# Fitting a minibinder to a FeeM catalytic core domain

Exposed hydrophobic side chains need cover from water, while arginines need solvent or polar partners. This site, on an N-acyl amino acid synthase FeeM catalytic core domain-containing protein from Hyphomicrobiales, presented both side by side to a 93-residue helical minibinder. All structures and binding effects here were computed, not measured in a laboratory.

Target sequence: MSSVAPVGVVSFSQRLIDFLDRIEYRRLEATQEREEAFNLRYEAYVREGMIPIGFEKRLTDGYDDADNVHVFGVHMDGAMVSTIRVHYASPENPHSPTVDAFPETLKPEIDKGHIVVDPTRFAVHPSMSGLHPELPYITARLGFLASEYYSANLGLASVRVEHQAFYRRLFGMRPLCPPREYHGLKKQLSLMGIDYCAVRESVIARYPFMNATSAELEMLFGSNPVPLHAMTPATLPRVGPANLH

Starting binder: KSLEELLKDASEEELKLYQKIMEELDKLYEKSDGEEAKELKQTVEDIFDLSDSLKDALFEMLDILRIFGVTVDVSEFKDMDPGLAAYADDDDN

Computed backbone of the complex, before any changes:
């Protein structure tokens, strides 16, 4: 009825909610899809100067095959446009890329019985980064959702220093220690973290697109029904603190 | 760092891009209702309060404007920073 109401003004969070209707999250289990994600990581990390040209056109490590990991693709119209890897570390399975890279800071959390959610290998396809500025937000959302599903005490981000502001703004994350060099990458990383339980309500209130239904969480993270006794528990590489030692 | 501190040592080109970005934000504020404008203003304040450099803040602002469907012409700045080239290639086909 009001012809004078602002027309077409949609809040930041509502624009992200509308964008979620255009994408599909996939938990990647098939070899071909996982190899697509490994290639996407390579292309993005080379473009960002994180790894040198001349590696195979794939970026993977032993953490991709751990028992406490999911590798996700974000898809638009059937094509992968971004990817992220999420580990959930606990006393029962205490290893993840970031926990092993920053053990002085993070092993005490595991030793207390805490669950730590560790997203890594965050990459937006280089051809999409200028076209869909929503992608970093909805890709980072998967780390927040994993923290909800696994009841994390601590949610992590291990990011270049120039990207800290994004994580501070979205999640209230703070650096947990000084930035340091990380083996295999050409740039320093800043370890950031947040007490997930303390912030979850305020993050969702500020950014409603971070909310999810129980059905979505089960679809993304639901447990594998295959009994582990059919195989030995996966052995993670014994990667020292950031391979710096 | 405050916005004043970020602007203190800014180059002429950074200030010019900042001005273009703020002009587009003002248009969005005028079109927004009170609650939507409040959310956008808080987001903008957070970007400037939390960024370590004006350049980083301006990149985030360009992304925010793009999410709102606003494209700022950055063609005159792309030679100064390779990151701005991505925004210059942002044509709708």
């Amino acid at each position: 009825m009001s012809s004078v109401a602002p027309v077409g003004v949609v809040s930041f969070s509502q624009r992200l909610i509308d964008f979620l209707d255009r994408i599909e999250y996939r938990r990647l289990e098939a070899t071909q899809e996982r190899e697509e994600a490994f290639n996407l990581r390579y292309e993005a990390y080379v473009r960002e100067g994180m790894i040198p040209i001349g590696f195979e056109k794939r970026l993977t490590d032993g953490y991709d095959d751990a028992d406490n990991v999911h590798v996700f693709g974000v898809h638009m119209d059937g094509a992968m446009v971004s990817t992220i890897r999420v580990h959930y570390a606990s006393p029962e399975n205490p290893h993840s890329p970031t926990v092993d890279a920053f053990p002085e800071t993070l092993k005490p959390e595991i030793d207390k019985g805490h669950i730590v959610v560790d997203p890594t290998r965050f990459a937006v396809h280089p051809s999409m980064s200028g076209l869909h500025p929503e992608l970093p937000y909805i890709t980072a959302r998967l780390g927040f959702l994993a923290s909800e599903y696994y009841s994390a005490n601590l949610g992590l981000a291990s990011v270049r220093v120039e990207h800290q502001a994004f994580y501070r703004r979205l999640f209230g994350m703070r650096p947990l220690c000084p930035p340091r060099e990380y083996h295999g990458l050409k740039k320093q990383l800043s370890l950031m973290g947040i007490d997930y339980c303390a912030v979850r309500e305020s993050v969702i209130a500020r950014y409603p697109f971070m909310n999810a239904t129980s059905a979505e969480l089960e679809m993304l993270f639901g447990s594998n029904p295959v009994p582990l006794h059919a195989m030995t528990p996966a052995t993670l590489p014994r990667v020292g603190p950031a391979n710096l030692h | 760092k405050s916005l004043e501190e970020l602007l203190k040592d800014a180059s002429e080109e950074e200030l010019k891009l900042y001005q273009k970005i703020m002009e587009e934000l003002d248009k969005l504020y005028e079109k927004s209702d009170g609650e939507e404008a409040k959310e956008l203003k808080q987001t903008v304040e957070d970007i400037f309060d939390l960024s370590d450099s004006l350049k980083d803040a301006l990149f985030e602002m360009l992304d925010i404007l793009r999410i709102f469907g606003v494209t700022v012409d950055v063609s005159e700045f792309k030679d100064m920073d390779p990151g701005l080239a991505a925004y210059a290639d942002d044509d709708d086909n």

In the starting model, binder I64, I67 and F68 gathered around target F12, whose backbone was hydrogen-bonded by binder E39. Binder D46 and E60 formed salt bridges with target R206 and R169, respectively. Each mutant was made from, and compared with, the best binder so far, called the template.

## 1. E36S, L50E, Y87F

When introduced into the starting binder, E36S, L50E and Y87F improved predicted binding. On binder helix 3, L50 had rested against target R168 and R169. Glutamate kept that packing and added a salt bridge and a backbone hydrogen bond to target R168. Binder S36 gave up glutamate's contacts with target V9 and V10 but hydrogen-bonded to the backbone of target S11. Binder position 87 made no steady contact either way. The new polar bonds probably helped, though no mutation was isolated. This mutant became the template.

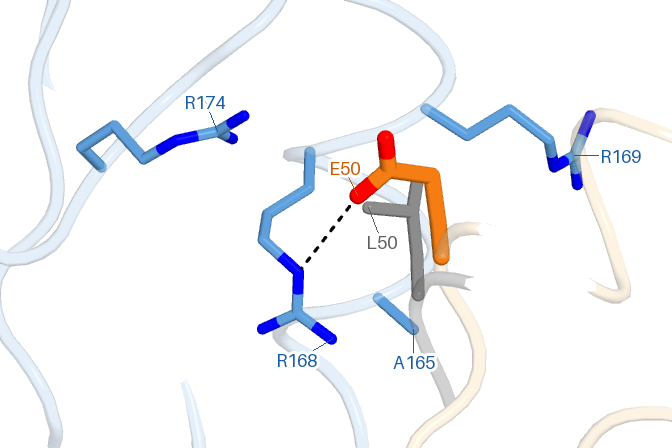
L50E beside target R168, R169 and R174, with the old side chain gray, the new one orange and target residues blue. Dashes in these pictures mark polar contacts in a single prediction; only those that persist from model to model count as bonds in the text.

## 2. K8E, D63A, I67A, F68N

Under K8E, D63A, I67A and F68N, predicted affinity moved sharply downward. On binder helix 4, D63 and I67 had touched target P133, I67 and F68 had flanked target R15, and F68 had covered target F12. Binder K8 had no steady partner. The mutant could not be placed reliably, perhaps because too much hydrophobic surface had gone, and it was discarded.

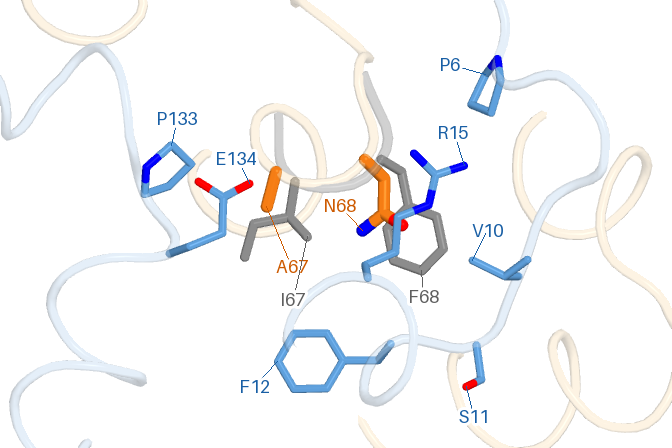
F68N and I67A laid onto the template's pose, near target F12, R15 and P133.

## 3. L28G, K31Q, D89G

With L28G, K31Q and D89G in place, the binder was expected to bind far worse. Glycine removed binder D89's salt bridge with target R47, and glutamine lost binder K31's packing against target V9. Binder position 28 only grazed that valine in either form. The binder shifted, and its E39 lost hydrogen bonds to target S11 and S13. The glycines may also have loosened binder helices 2 and 5. The template stayed.

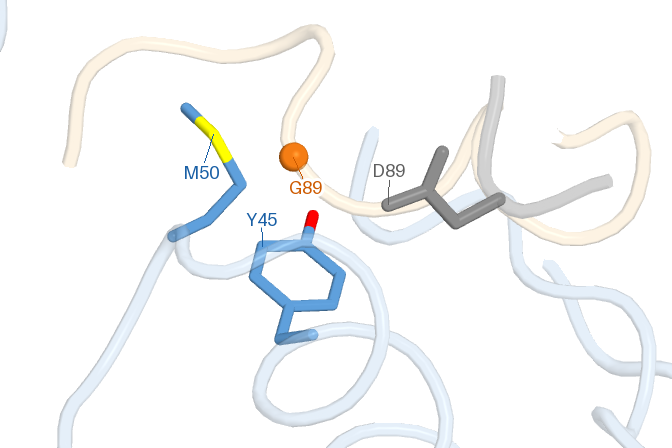
D89G near target Y45 and M50, with the template laid onto the new pose.

## 4. E39K, R66E, I67M

Introducing E39K, R66E and I67M gave a steep decline in modelled binding. Binder E39 had hydrogen-bonded along target S11, F12 and S13, whereas lysine found no lasting partner. The binder sat differently, with its residue 66 leaving target G130 and P133 for target R169. Binder M67 reached more of the hydrophobic patch than isoleucine had, so the charge reversals seemed the likelier cause. None of the mutations was kept.

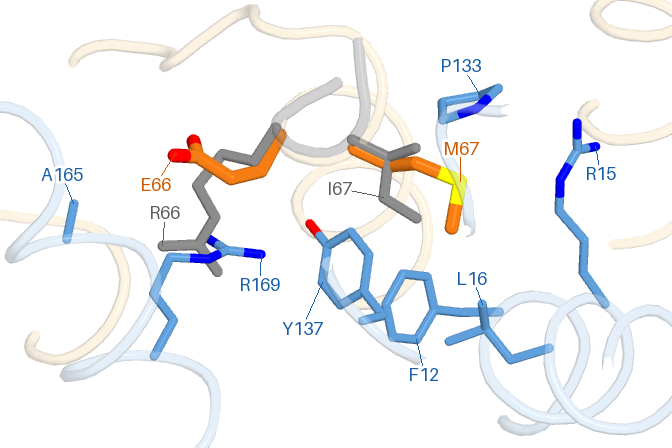
I67M and R66E near target F12, Y137 and R169, with the template laid onto the new pose.

## 5. S32Y, D63L, I64Y, V70L

Set against the template, the S32Y, D63L, I64Y, V70L mutant was predicted to bind much more weakly. No dependable placement emerged. Binder I64 had lain against target F12 and binder D63 against target P133, while the loop positions 32 and 70 had made little or no contact. Tyrosine may have been too bulky beside target F12, but that remained a guess. The template was retained.

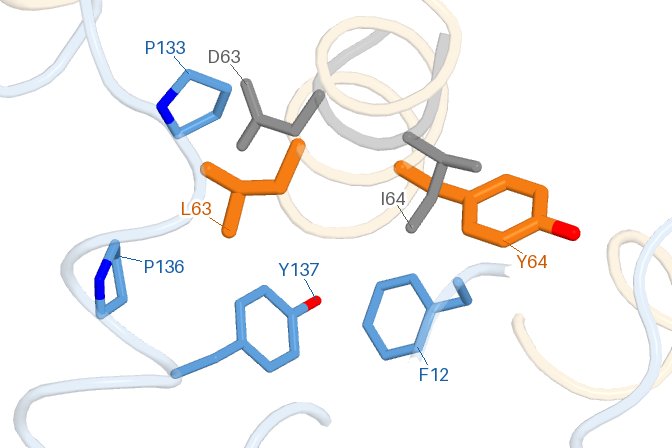
D63L and I64Y with target F12, P133, P136 and Y137.

## 6. K31L, S36M, D90Y, D91H

With K31L, S36M, D90Y and D91H, computed binding came out far weaker than for the template. Methionine lost binder S36's hydrogen bond to the target S11 backbone, and binder L31 only brushed target V9. On binder helix 5, H91 lost aspartate's contacts with target E48 and H163. Binder Y90 exchanged a like-charge encounter with target E48 for packing on target Y45, apparently too little compensation. The binder also shifted, and the mutant was dropped.

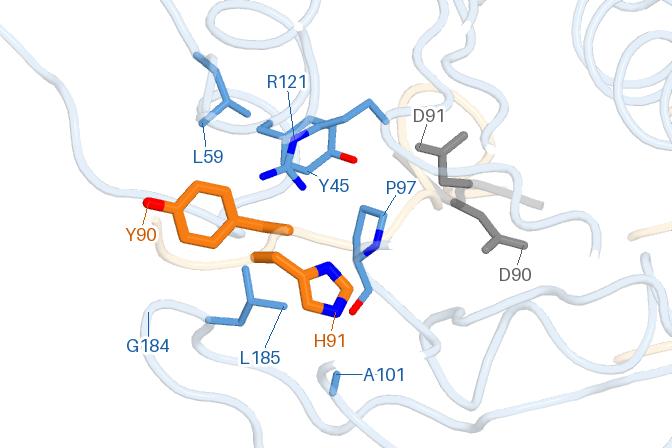
D91H and D90Y with target residues including Y45, R121 and L185, the template laid onto the new pose.

## 7. E39G, D89W, D91M

When introduced into the template, E39G, D89W and D91M impaired predicted binding. Glycine erased binder E39's hydrogen bonds to target S11 through S13. Binder W89 traded the salt bridge with target R47 for contacts with target Y45, S158, V159 and Y167, and binder M91 met target S158. These contacts, and others gained as the binder shifted, may have cushioned the loss. The template did not change.

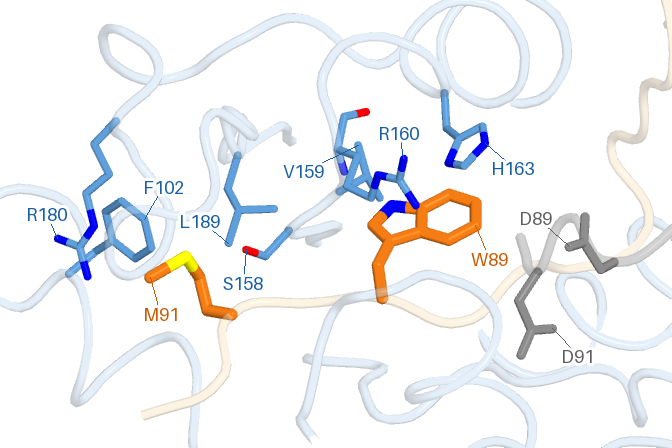
D89W and D91M near target S158, V159 and H163, with the template laid onto the new pose.

## 8. S32A, T43I

Under S32A and T43I, predicted affinity moved upward. On binder helix 3, T43 had hydrogen-bonded to target R206. Isoleucine instead leaned on target F12, which binder I67 also reached after a shift. Binder residue 32 still only skimmed target V9. Better burial of the target's phenyl ring therefore seemed the likeliest explanation, outweighing the loss of threonine's bond and of the one between binder E39 and target S11. Both mutations entered the template.

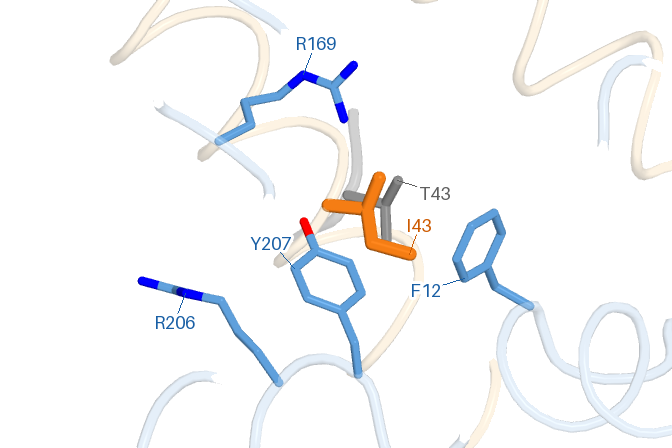
T43I with target F12, R169, R206 and Y207.

## 9. A32K, E60D, I64R, I67L

With A32K, E60D, I64R and I67L in place, much poorer binding was expected. The mutant had no trustworthy position on the target. I64R put a charge where the binder had covered target F12, E60D shortened the partner of target R169, and I67L reshaped a central hydrophobic contact. Any of these could have contributed, while A32K lay at the periphery. All were discarded.

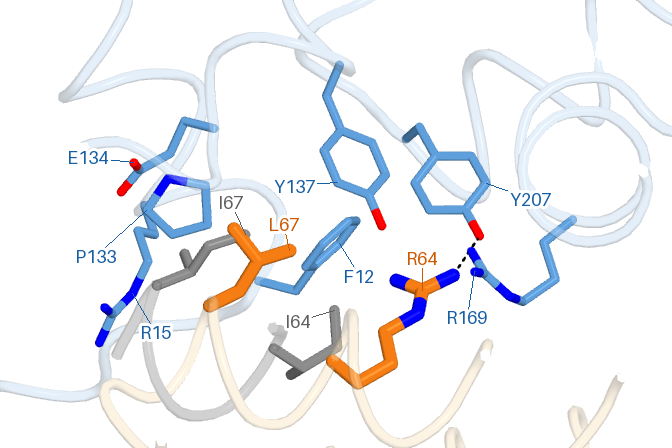
I67L and I64R with target F12, R15, P133 and Y137.

## 10. L28R, S36E, E50D

Introducing L28R, S36E and E50D brought a large decline in computed binding. Binder R28 replaced packing against target V9 with a positive charge near target R15, and binder E36 made only glancing contacts. Binder D50 still paired with target R168 but lost target R174 and R169, presumably for lack of reach. The binder shifted, breaking its E39 hydrogen bonds to target S13. The template stood.

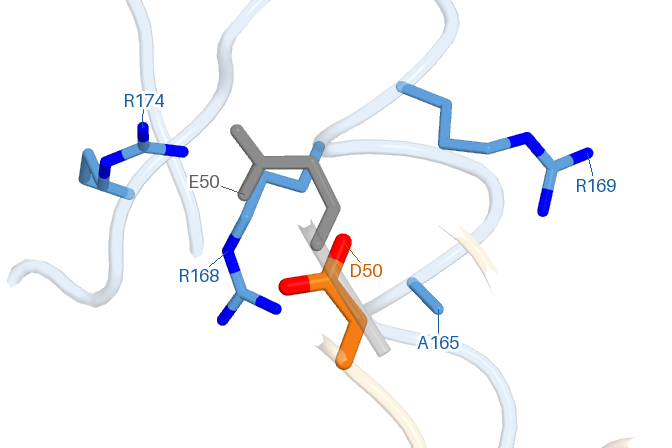
E50D with target A165, R168, R169 and R174.

## 11. D46N, F68Y

Compared with the template, the D46N, F68Y mutant was modelled as binding far more weakly. Binder N46 still touched target R169 but, being neutral, lost the salt bridge to target R206. Binder Y68 kept most of phenylalanine's packing and hydrogen-bonded to the target F12 backbone, while binder R66 lost its bond to target G130. Either the missing charge or the cost of burying a hydroxyl could have been responsible. Neither mutation was kept.

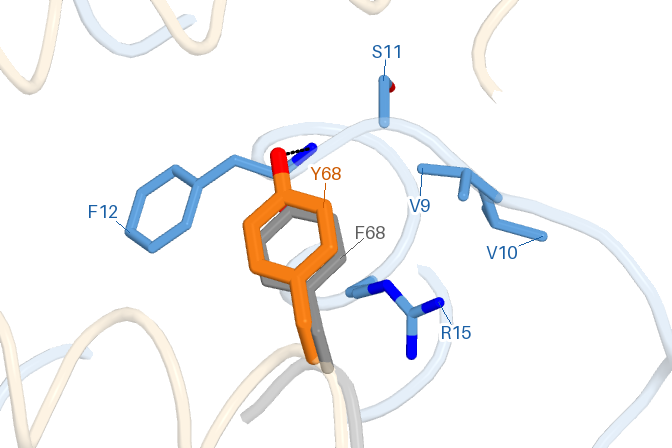
F68Y with target V9, S11, F12 and R15.

## 12. E39R, D52R, E60R, I67R

With E39R, D52R, E60R and I67R, predicted binding came out far below the template's. Binder D52 and E60 had paired with target R168 and R169, so arginines there probably turned attraction into repulsion. The other mutations replaced the binder's hydrogen-bonding E39 and hydrophobic I67, both beside target F12. No reliable complex was obtained, and the mutant was set aside.

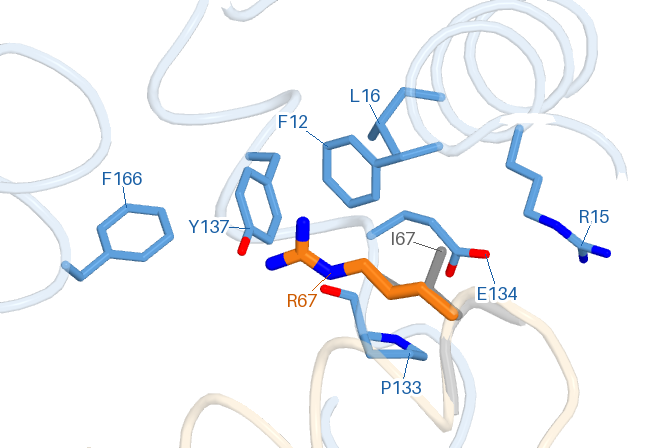
I67R laid onto the template's pose, among target F12, R15, L16 and Y137.

## 13. I47Y, S51L, E60R, I67N

When introduced together, I47Y, S51L, E60R and I67N severely impaired modelled binding. Target R169 had been held by binder I47 and E60, while binder S51 had scarcely met target A165. Added bulk and like charge near that arginine, or a polar amide in the target F12 patch, were plausible causes, but the mutant's placement was too uncertain to tell. The template remained.

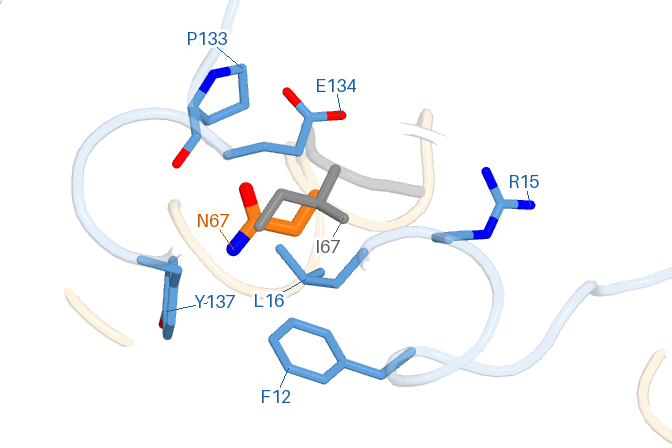
I67N laid onto the template's pose, among target F12, R15, P133 and Y137.

## 14. L7K, E13D, I21V, M61L

Under L7K, E13D, I21V and M61L, computed affinity rose. These positions, on binder helices 1, 2 and 4, made no steady contact with the target before or after. The binder shifted, but the contacts did not explain the gain. This mutant became the template.

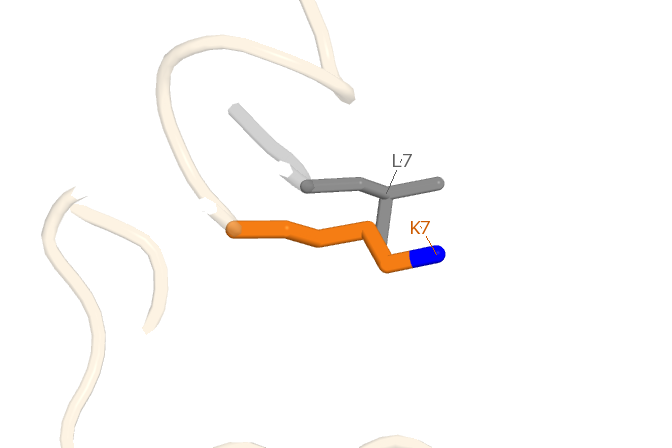
L7K, with no target residue close enough to be drawn.

## 15. Y29F, K31R, E50D, I67E

With Y29F, K31R, E50D and I67E in place, the binder was predicted to bind much worse. Binder I67 had nestled among target F12, R15, L16, P133, E134 and Y137, where a carboxylate would probably be poorly hydrated and near another acid. E50D again shortened the partner of target R168 and R174. Binder K31 had touched target V9, and binder Y29 had no steady contact. No credible placement was available to separate these effects, and the template was kept.

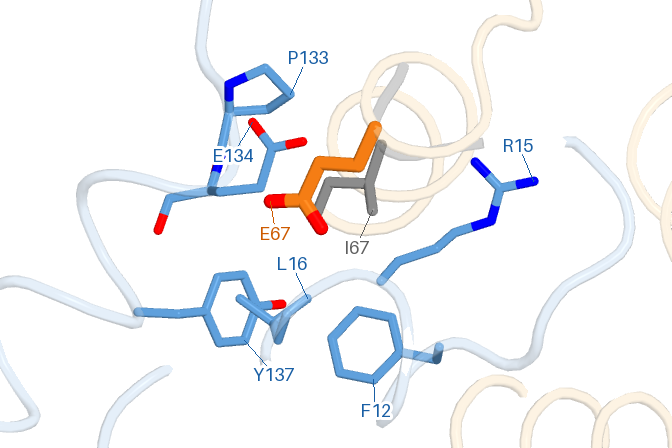
I67E laid onto the template's pose, among target F12, R15, E134 and Y137.

## The final design and what the target favored

The best design was mutant 14, carrying L7K, E13D, I21V, S32A, E36S, T43I, L50E, M61L and Y87F. It was predicted to bind far better than the starting binder, through a confidently modelled interface.

Final sequence: KSLEELKKDASEDELKLYQKVMEELDKLYEKADGESAKELKQIVEDIFDESDSLKDALFELLDILRIFGVTVDVSEFKDMDPGLAAFADDDDN

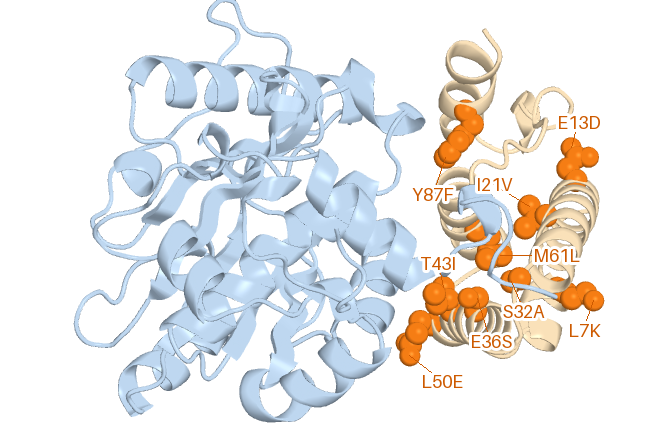
The whole final complex, with the target pale blue, the binder pale orange and side chains that differ from the start as orange spheres.

The predictions favored a hydrophobic collar of binder I43, I64, I67 and F68 around target F12. Beside it they favored a small serine at binder position 36 and a glutamate at 39 to hydrogen-bond with target F12 and S13. The target's arginines were best met by acids: binder E50 for target R168 and R174, binder D52 for target R168, and binder E60 for target R169. Binder D46 and I47 also lay against target R169, and binder R66 held the target G130 backbone.

The predictions disfavored mutants that removed, reversed or shortened those acids, put charged or polar groups in the collar, or placed glycine in helices. Every mutant that replaced binder I67 fared far worse, even with leucine or methionine. Because mutations always came in groups, these preferences were inferred from recurring patterns, and none was established for a single residue.